# An antibody Fv against a cohesin domain-containing protein

Our target is a cohesin domain-containing protein from Microbacteriaceae, possibly just one domain of it. The site spans strands and loops, where charged residues mingle with valines and a leucine.

The target sequence: MYGVPVDIDLSFLLDRRLESVSFGQFQLQLRFDERVRLSIESVYRIDKAGSVLVYDETPAGAADVVALLSMNVTNAYRLSKDAIRIEFGDSRALEAVDDSVQYESFQIWNGDAIIVV

Our starting Fv: VH: QVQLQQSGPGLVKPSQTLSLTCGISGDSITNRLNFWNWLRQSPSRGLEWLGRTRGVGPEGNDYAVSMKSRITINPDTSRNQFSLQLNSVTPEDTAVYYCARITLGGRGAAIGAFDVWGRGTLVTVSS VL: QSVLTQPPSASGTPGQRVTISCSGSSSNIGKVPVNWYQQVPGKPPKLLIYYNSLRPSGVSDRFSGSKSGTSASLAISGLQSEDEADYYCEAFDQSLDARVFGGGTKLTVL

Backbone model:
């Protein structure tokens, strides 16, 4: 399986609030609900009203990710085979990037369901 | 600075295979953030994306649906280059062919856009 | 016919501001960043704008990009004779799972 699935459905993220973030050396975890999470092991991007910052080391973007806390998801969708986009209020967004064919780049939990990319 | 050097013949007869090569300097073909693309441009079709490789084998390759049956893009890591082969050409395949890079990330990079282009190679398909 | 629609031509006089439109759909411009390229005859396209509105290093701030809904716009302020070129918009299309280009706009500087 390669890339973000064409039929991925991220609508379960709509209107959820970002409740917590966790940073490990190799993993960023965003929790929207006790059962709804996004885990990123690779590149992510933060869009701040059109100014895009790219982070290829998980802790490097911590300030920008923390700034999303308490914001609600206003849209979430497949950008391309290579990325998903999650939009928040205040014209901010986070993009998780699939930058490997050999390793998982990010995973999304919706209760017991998991999408692995 | 990344540069792309194209080479290959400019004249191909109908039903034959078009073959072009793109050499990369200033970057590695195996850079995991980059895709190495082939495109073409003709008066009738304009600019057209043909396919890409990640440089690490066939699983990293993607081709335009219209081209899948005829196209192969081959990375060559030892020479830091990638090739285009287009089988069974017709005069409709006459175009200027370009190789180009897209990057998904990196500090200061023009993400998600064709930021580096080869100079182009006019390929004419004619009897 | 191009998936992204651009006017085939545009013109202006030196010093003017010119805009070039790019019309797409919800499967491309409506969700995906738009890129813009300048092409001088005989040369490959050159990236002008990426990610809707960002300029790569070395591109004049006279070039600006924006998008609204499913449409994008390239603006060139302080028009100069060297801006005479073809201009293309580009985006990933989610339905085609491919990158698509507009048909191009030939800009003439009068």
């Amino acid at each position: 399986m390669y890339g973000v699935p064409v039929d991925i459905d991220l609508s379960f993220l709509l209107d959820r609030r970002l409740e917590s973030v966790s940073f490990g050396q190799f993993q960023l975890q965003l929790r929207f609900d006790e059962r709804v999470r996004l885990s990123i092991e690779s590149v992510y991007r933060i869009d701040k009203a059109g100014s895009v910052l790219v982070y290829d080391e998980t802790p490097a973007g911590a300030a920008d990710v923390v700034a999303l806390l308490s914001m609600n998801v206003t849209n979430a969708y497949r950008l391309s085979k290579d990325a998903i986009r999650i939009e928040f209020g205040d014209s901010r967004a986070l993009e998780a990037v699939d930058d490997s064919v050999q390793y998982e780049s990010f995973q999304i939990w919706n209760g017991d369901a998991i999408i692995v990319v | 600075q990344v540069q792309l050097q194209q080479s290959g013949p400019g004249l191909v007869k109908p039903s034959q295979t078009l073959s072009l090569t793109c050499g990369i300097s200033g970057d590695s073909i195996t850079n995991r953030l980059n895709f190495w693309n082939w495109l073409r441009q003709s008066p009738s079709r304009g600019l057209e994306w043909l396919g890409r490789t990640r440089g690490v084998g066939p699983e990293g390759n993607d081709y335009a649906v219209s081209m899948k049956s005829r196209i192969t893009i081959n990375p060559d890591t030892s020479r830091n280059q990638f090739s285009l082969q287009l089988n069974s050409v017709t005069p409709e395949d006459t175009a200027v062919y370009y190789c180009a890079r897209i990057t998904l990330g990196g500090r200061g990079a023009a993400i998600g856009a064709f930021d580096v282009w080869g100079r182009g190679t006019l390929v004419t398909v004619s009897s | 016919q191009s998936v992204l629609t651009q006017p085939p031509s545009a013109s202006g006089t030196p010093g003017q501001r010119v805009t070039i439109s790019c019309s797409g759909s919800s499967s491309n411009i409506g969700k995906v960043p738009v890129n813009w390229y300048q092409q001088v005859p005989g040369k490959p396209p050159k990236l002008l704008i990426y990610y809707n509105s960002l300029r790569p290093s070395g591109v004049s701030d006279r070039f600006s990009g924006s998008k609204s809904g499913t449409s994008a716009s390239l603006a060139i302020s302080g028009l100069q004779s060297e801006d005479e070129a073809d201009y293309y918009c580009e985006a990933f299309d989610q339905s085609l799972d491919a990158r698509v280009f507009g048909g191009g706009t030939k800009l003439t500087v009068l």

Every structure and binding effect I describe is computed, not measured. Numbering runs sequentially along each chain. Binder residues carry HC or LC, for heavy or light chain, and all others are the target's. Each step edits the working design, our best so far.

## The strands and the acidic loops

We begin with HC Ile111Gly and LC Gln94Asn, which compromise predicted affinity. In CDR-H3, HC Ile111 rests against Arg45, Val52 and Val54, while glycine makes no lasting contact. In CDR-L3, asparagine still hydrogen-bonds to Arg78 and the Leu79 backbone, so the lost packing seems the likelier cost.

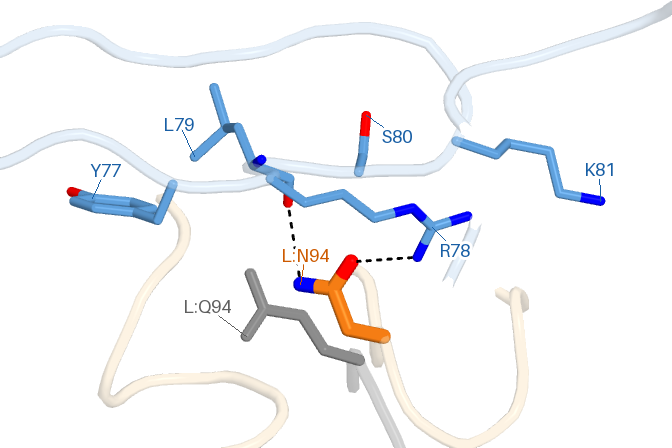
LC Gln94Asn beside Arg78 and Leu79, with the old side chain gray, the new one orange and target residues blue. In every panel, a dashed line is a polar contact in that particular model; the text follows the consensus of the predictions, so the two can differ.

With HC Leu33His and LC Pro33Asn, modelled engagement fades sharply. The CDR-H1 histidine trades packing against Asp99 for a hydrogen bond, and CDR-L1 loses its faint touch on Leu79. The binder also shifts, and HC Arg54 loses its salt bridge to Asp82, perhaps outweighing the new bond.

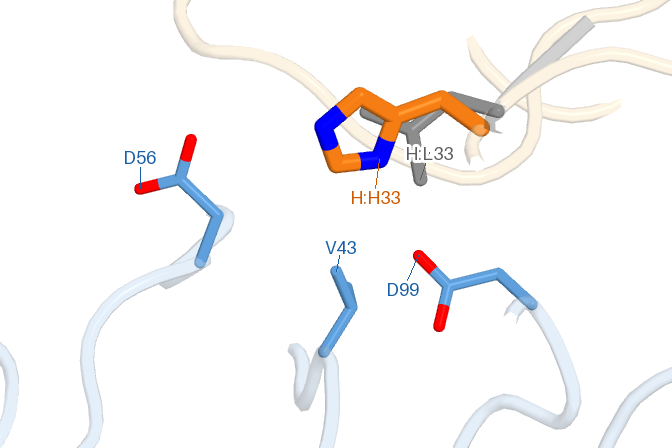
HC Leu33His near Val43 and Asp99.

With HC Leu33Phe and LC Tyr51Trp in place, the target is predicted to be engaged far worse than by the working design. LC Tyr51, in CDR-L2, lies against Asp47, Val52 and Glu95 and hydrogen-bonds to Arg85 and Glu95. Both replacements are bulkier and may not fit, but the variant cannot be placed reliably, so we cannot inspect its contacts.

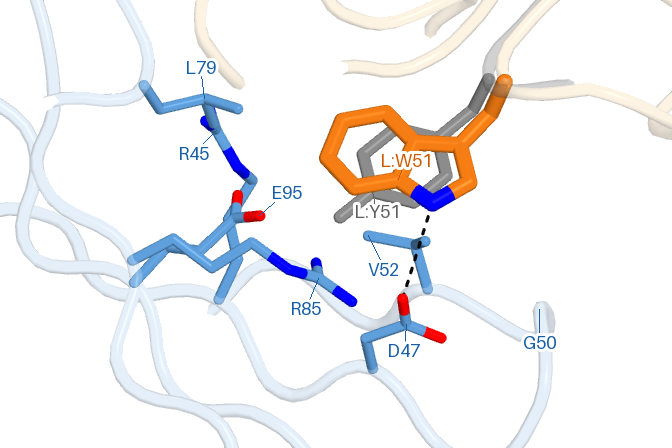
LC Tyr51Trp among Asp47, Val52, Arg85 and Glu95.

For the binder carrying HC Arg54Lys and LC Val32Leu, computed association is strongly disfavored, and its position is uncertain. HC Arg54, in CDR-H2, pairs with Asp82 and bonds to the backbone of Asp98 and Asp99. Lysine keeps the charge but lacks the branched head that can serve several partners. Alternatively, leucine may crowd Leu79, which LC Val32 already meets.

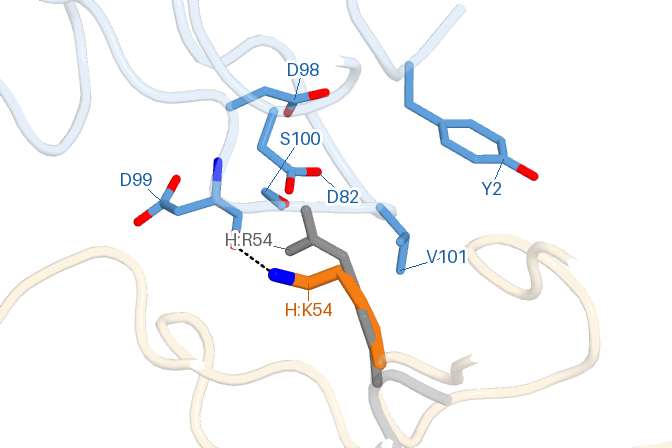
HC Arg54Lys near Asp82, Asp98 and Asp99.

The pair HC Leu104Ile and LC Tyr51Phe severely compromises predicted affinity, leaving no trustworthy complex. HC Leu104, in CDR-H3, nestles against Asp82 and Val97 while its backbone bonds to Arg45, and isoleucine's earlier branch might disturb that. Phenylalanine, meanwhile, lacks tyrosine's hydrogen-bonding hydroxyl.

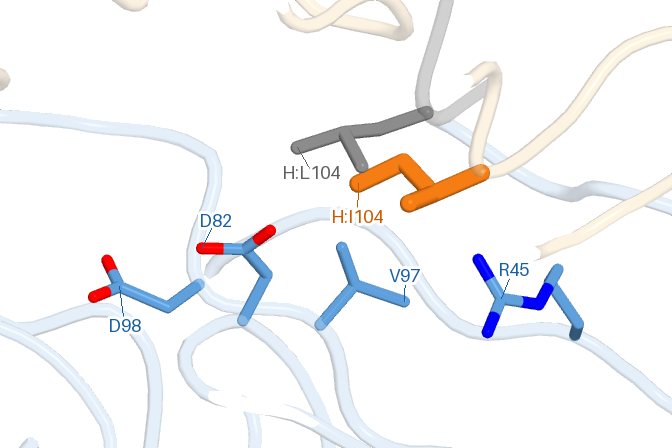
HC Leu104Ile beside Arg45, Asp82 and Val97.

With HC Gly106Arg and LC Tyr51Ser, modelled engagement falls steeply, and no clear arrangement emerges. The CDR-H3 glycine only grazes Val54, and there may be no room for arginine. Serine has a hydroxyl, but neither tyrosine's reach nor its ring.

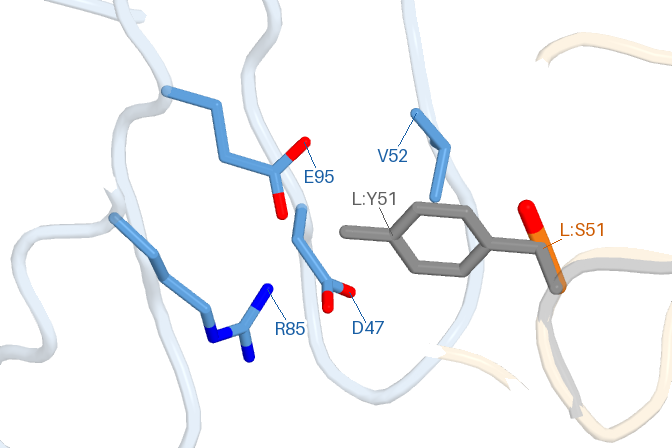
LC Tyr51Ser, laid onto the earlier design's pose, near Val52, Arg85 and Glu95.

## The stretch from Tyr77 to Asp82

With HC Arg52Trp and LC Phe92Trp, the target is predicted to be engaged far worse. The first edit removes a CDR-H2 salt bridge to Asp82, and the second enlarges a CDR-L3 ring lying against Ser80. Either could matter, and the geometry is too uncertain to say which.

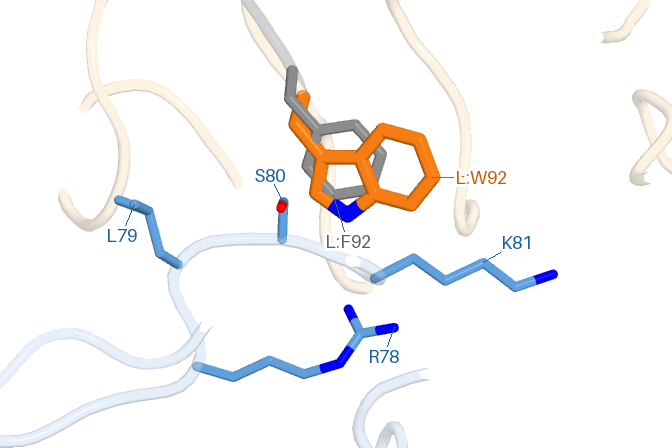
LC Phe92Trp beside Ser80 and Lys81.

For the binder carrying LC Lys31Arg and LC Val32Thr, predicted association is favored over the working design, so we keep both. In CDR-L1, arginine packs against Tyr77 and retains the backbone hydrogen bond, just as lysine does. Threonine meets Leu79 as valine does. These unchanged contacts do not explain the gain.

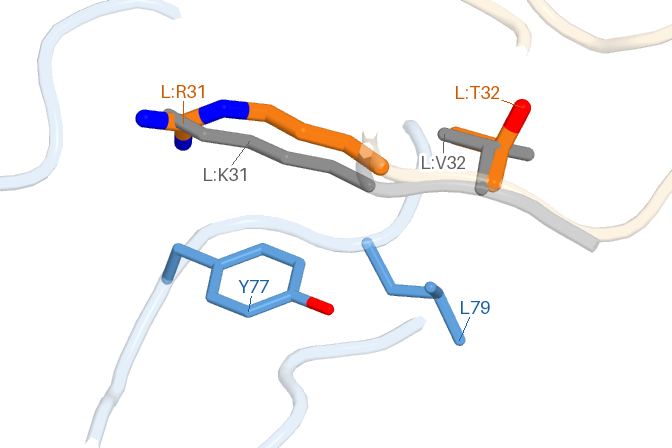
LC Lys31Arg and LC Val32Thr beside Tyr77 and Leu79.

## The charged side chains across the site

The pair HC Leu33Arg and LC Tyr51Lys badly compromises computed affinity, and the binder finds no convincing placement. HC Leu33 now only brushes Val43 and Asp99. Arginine there and lysine near Glu95 might seem to complement the acids, but lysine gives up the ring against Val52 and brings positive charge toward Arg85.

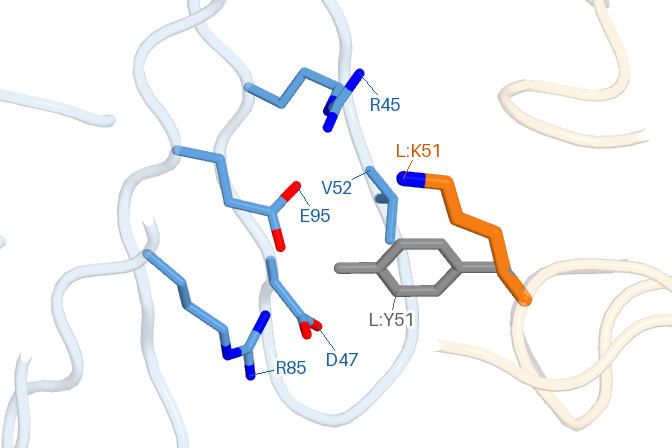
LC Tyr51Lys, laid onto the earlier design's pose, near Val52, Arg85 and Glu95.

With HC Gly105Thr, HC Ile111Leu and LC Asp97Arg, predicted engagement fades drastically, with no dependable structure. The heavy-chain edits reshape CDR-H3 beside Val52 and Val54. LC Asp97, in CDR-L3, forms salt bridges with Arg78 and Lys81, so reversing its charge plausibly brings repulsion, though we cannot separate the edits.

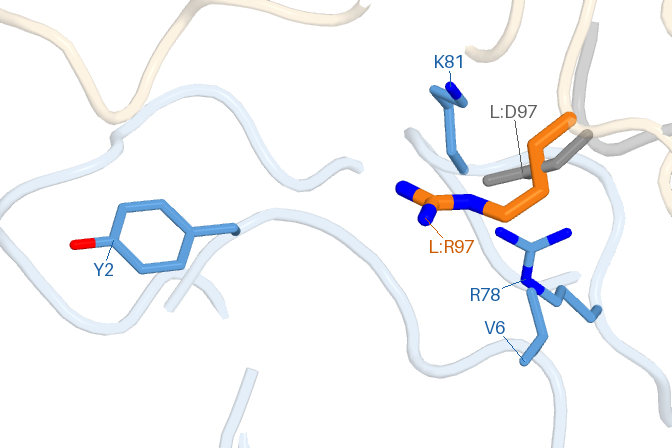
LC Asp97Arg, laid onto the earlier design's pose, near Arg78 and Lys81.

With HC Phe35Ile, LC Phe92Tyr and LC Arg99Trp, the modelled target is engaged better, and all three carry forward. In CDR-H1, isoleucine loosens the contact with Asp82. Tyrosine adds a hydrogen bond to Arg78 and packing against Leu79. In CDR-L3, tryptophan replaces an arginine with no steady partner and lies against Lys81, as framework HC Trp49 now does too.

Aromatic rings suit lysine's long carbon chain. That may help offset the loss of HC Asp62's salt bridge to Lys81 and HC Arg54's contacts with Asp99.

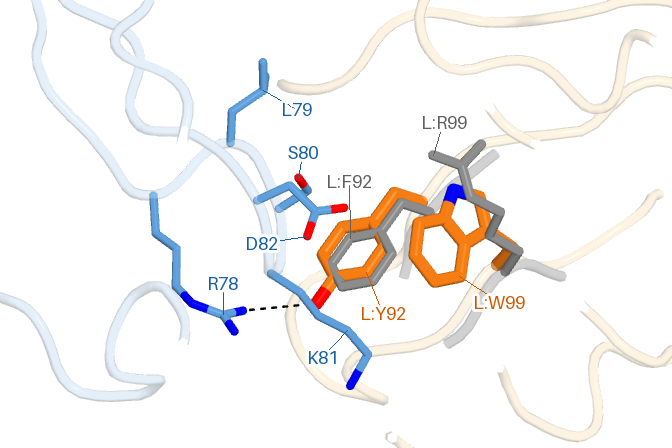
LC Phe92Tyr and LC Arg99Trp along Arg78, Leu79, Ser80 and Lys81.

For the binder carrying HC Gly112Asp and LC Tyr92Phe, computed association is favored, giving us a new working design. Where glycine has no stable contact, the CDR-H3 aspartate forms a salt bridge with Arg45, despite the like charge of nearby Glu95. Restoring phenylalanine gives up the Arg78 bond and Leu79 packing, so those appear dispensable here. HC Asp62 also regains Lys81, and HC Glu59 meets Tyr2, so the credit may be shared.

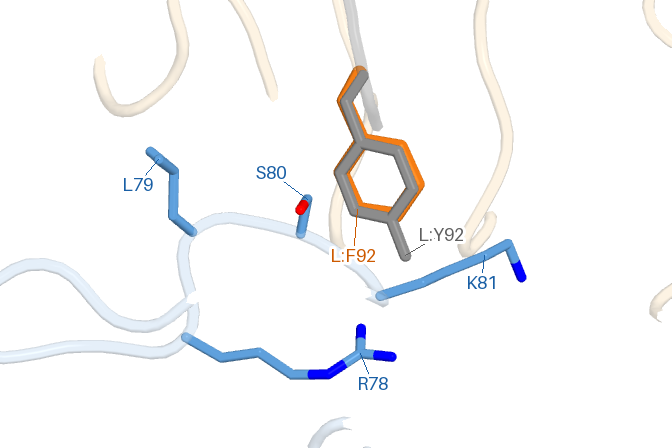
LC Tyr92Phe beside Arg78, Leu79, Ser80 and Lys81.

## The surroundings of Arg45

The pair HC Asp112Tyr and LC Asp97Leu greatly compromises predicted affinity, and the complex cannot be modelled with confidence. Both edits remove acids, one paired with Arg45, the other with Arg78 and Lys81. Neutral side chains cannot replace those salt bridges.

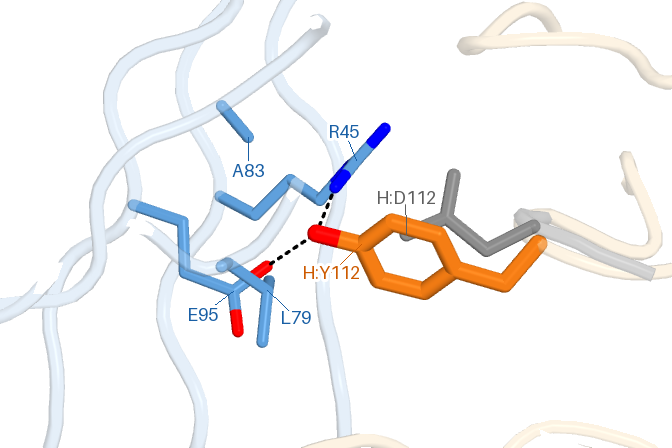
HC Asp112Tyr near Arg45, Leu79 and Glu95.

With HC Asp112Tyr and LC Leu54Asp, modelled engagement fades sharply. Here the tyrosine hydrogen-bonds to Arg45 and Glu95 and packs against both and Leu79, but the salt bridge is gone. In CDR-L2, aspartate abandons leucine's contact with Val52 and merely skims Gly50, while LC Tyr51 loses its packing against Glu95. The new contacts apparently do not repay these losses.

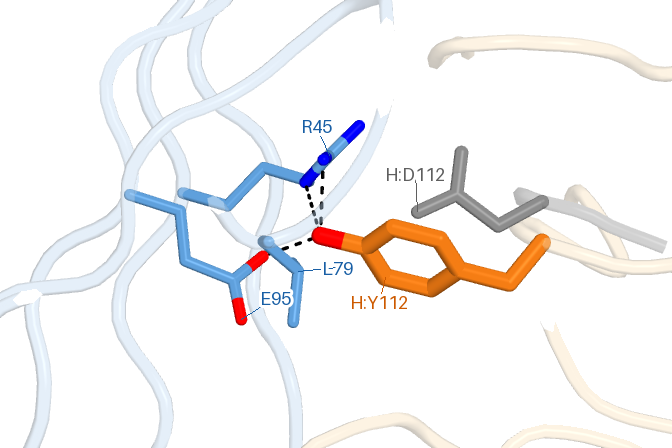
HC Asp112Tyr among Arg45, Leu79 and Glu95.

## What this target wants

Our best design carries HC Phe35Ile, HC Gly112Asp, LC Lys31Arg, LC Val32Thr and LC Arg99Trp. It is predicted to bind far better than the start, with a confidently modelled interface.

Its sequence: VH: QVQLQQSGPGLVKPSQTLSLTCGISGDSITNRLNIWNWLRQSPSRGLEWLGRTRGVGPEGNDYAVSMKSRITINPDTSRNQFSLQLNSVTPEDTAVYYCARITLGGRGAAIDAFDVWGRGTLVTVSS VL: QSVLTQPPSASGTPGQRVTISCSGSSSNIGRTPVNWYQQVPGKPPKLLIYYNSLRPSGVSDRFSGSKSGTSASLAISGLQSEDEADYYCEAFDQSLDAWVFGGGTKLTVL

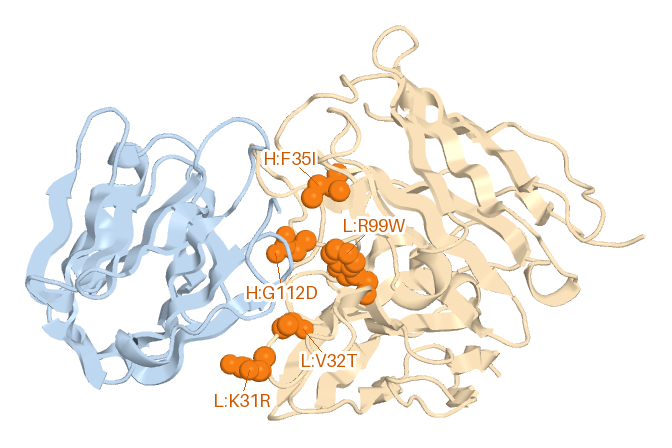
The final complex, with the target pale blue, the binder pale orange and side chains that differ from the start as orange spheres.

The predictions favor matched charges: arginines at HC 52 and HC 54 for Asp82, HC Arg32 for Asp99, and aspartates at HC 112 for Arg45 and LC 97 for Arg78 and Lys81. They favor aromatic rings around Lys81, from HC Trp49, LC Phe92 and LC Trp99, and aliphatic side chains at HC 104, HC 111 and LC 54 against the target's valines. LC Arg31 and LC Thr32 cover Tyr77 and Leu79.

Keep LC Tyr51, whose ring and hydroxyl suit Val52, Arg85 and Glu95, and HC Leu33 beside Asp99. Every variant replacing either fares far worse in prediction, though always alongside another edit. With that same caution, avoid removing paired charges or stripping hydrophobic cover from the valines, and do not assume that an extra hydrogen bond makes up for either.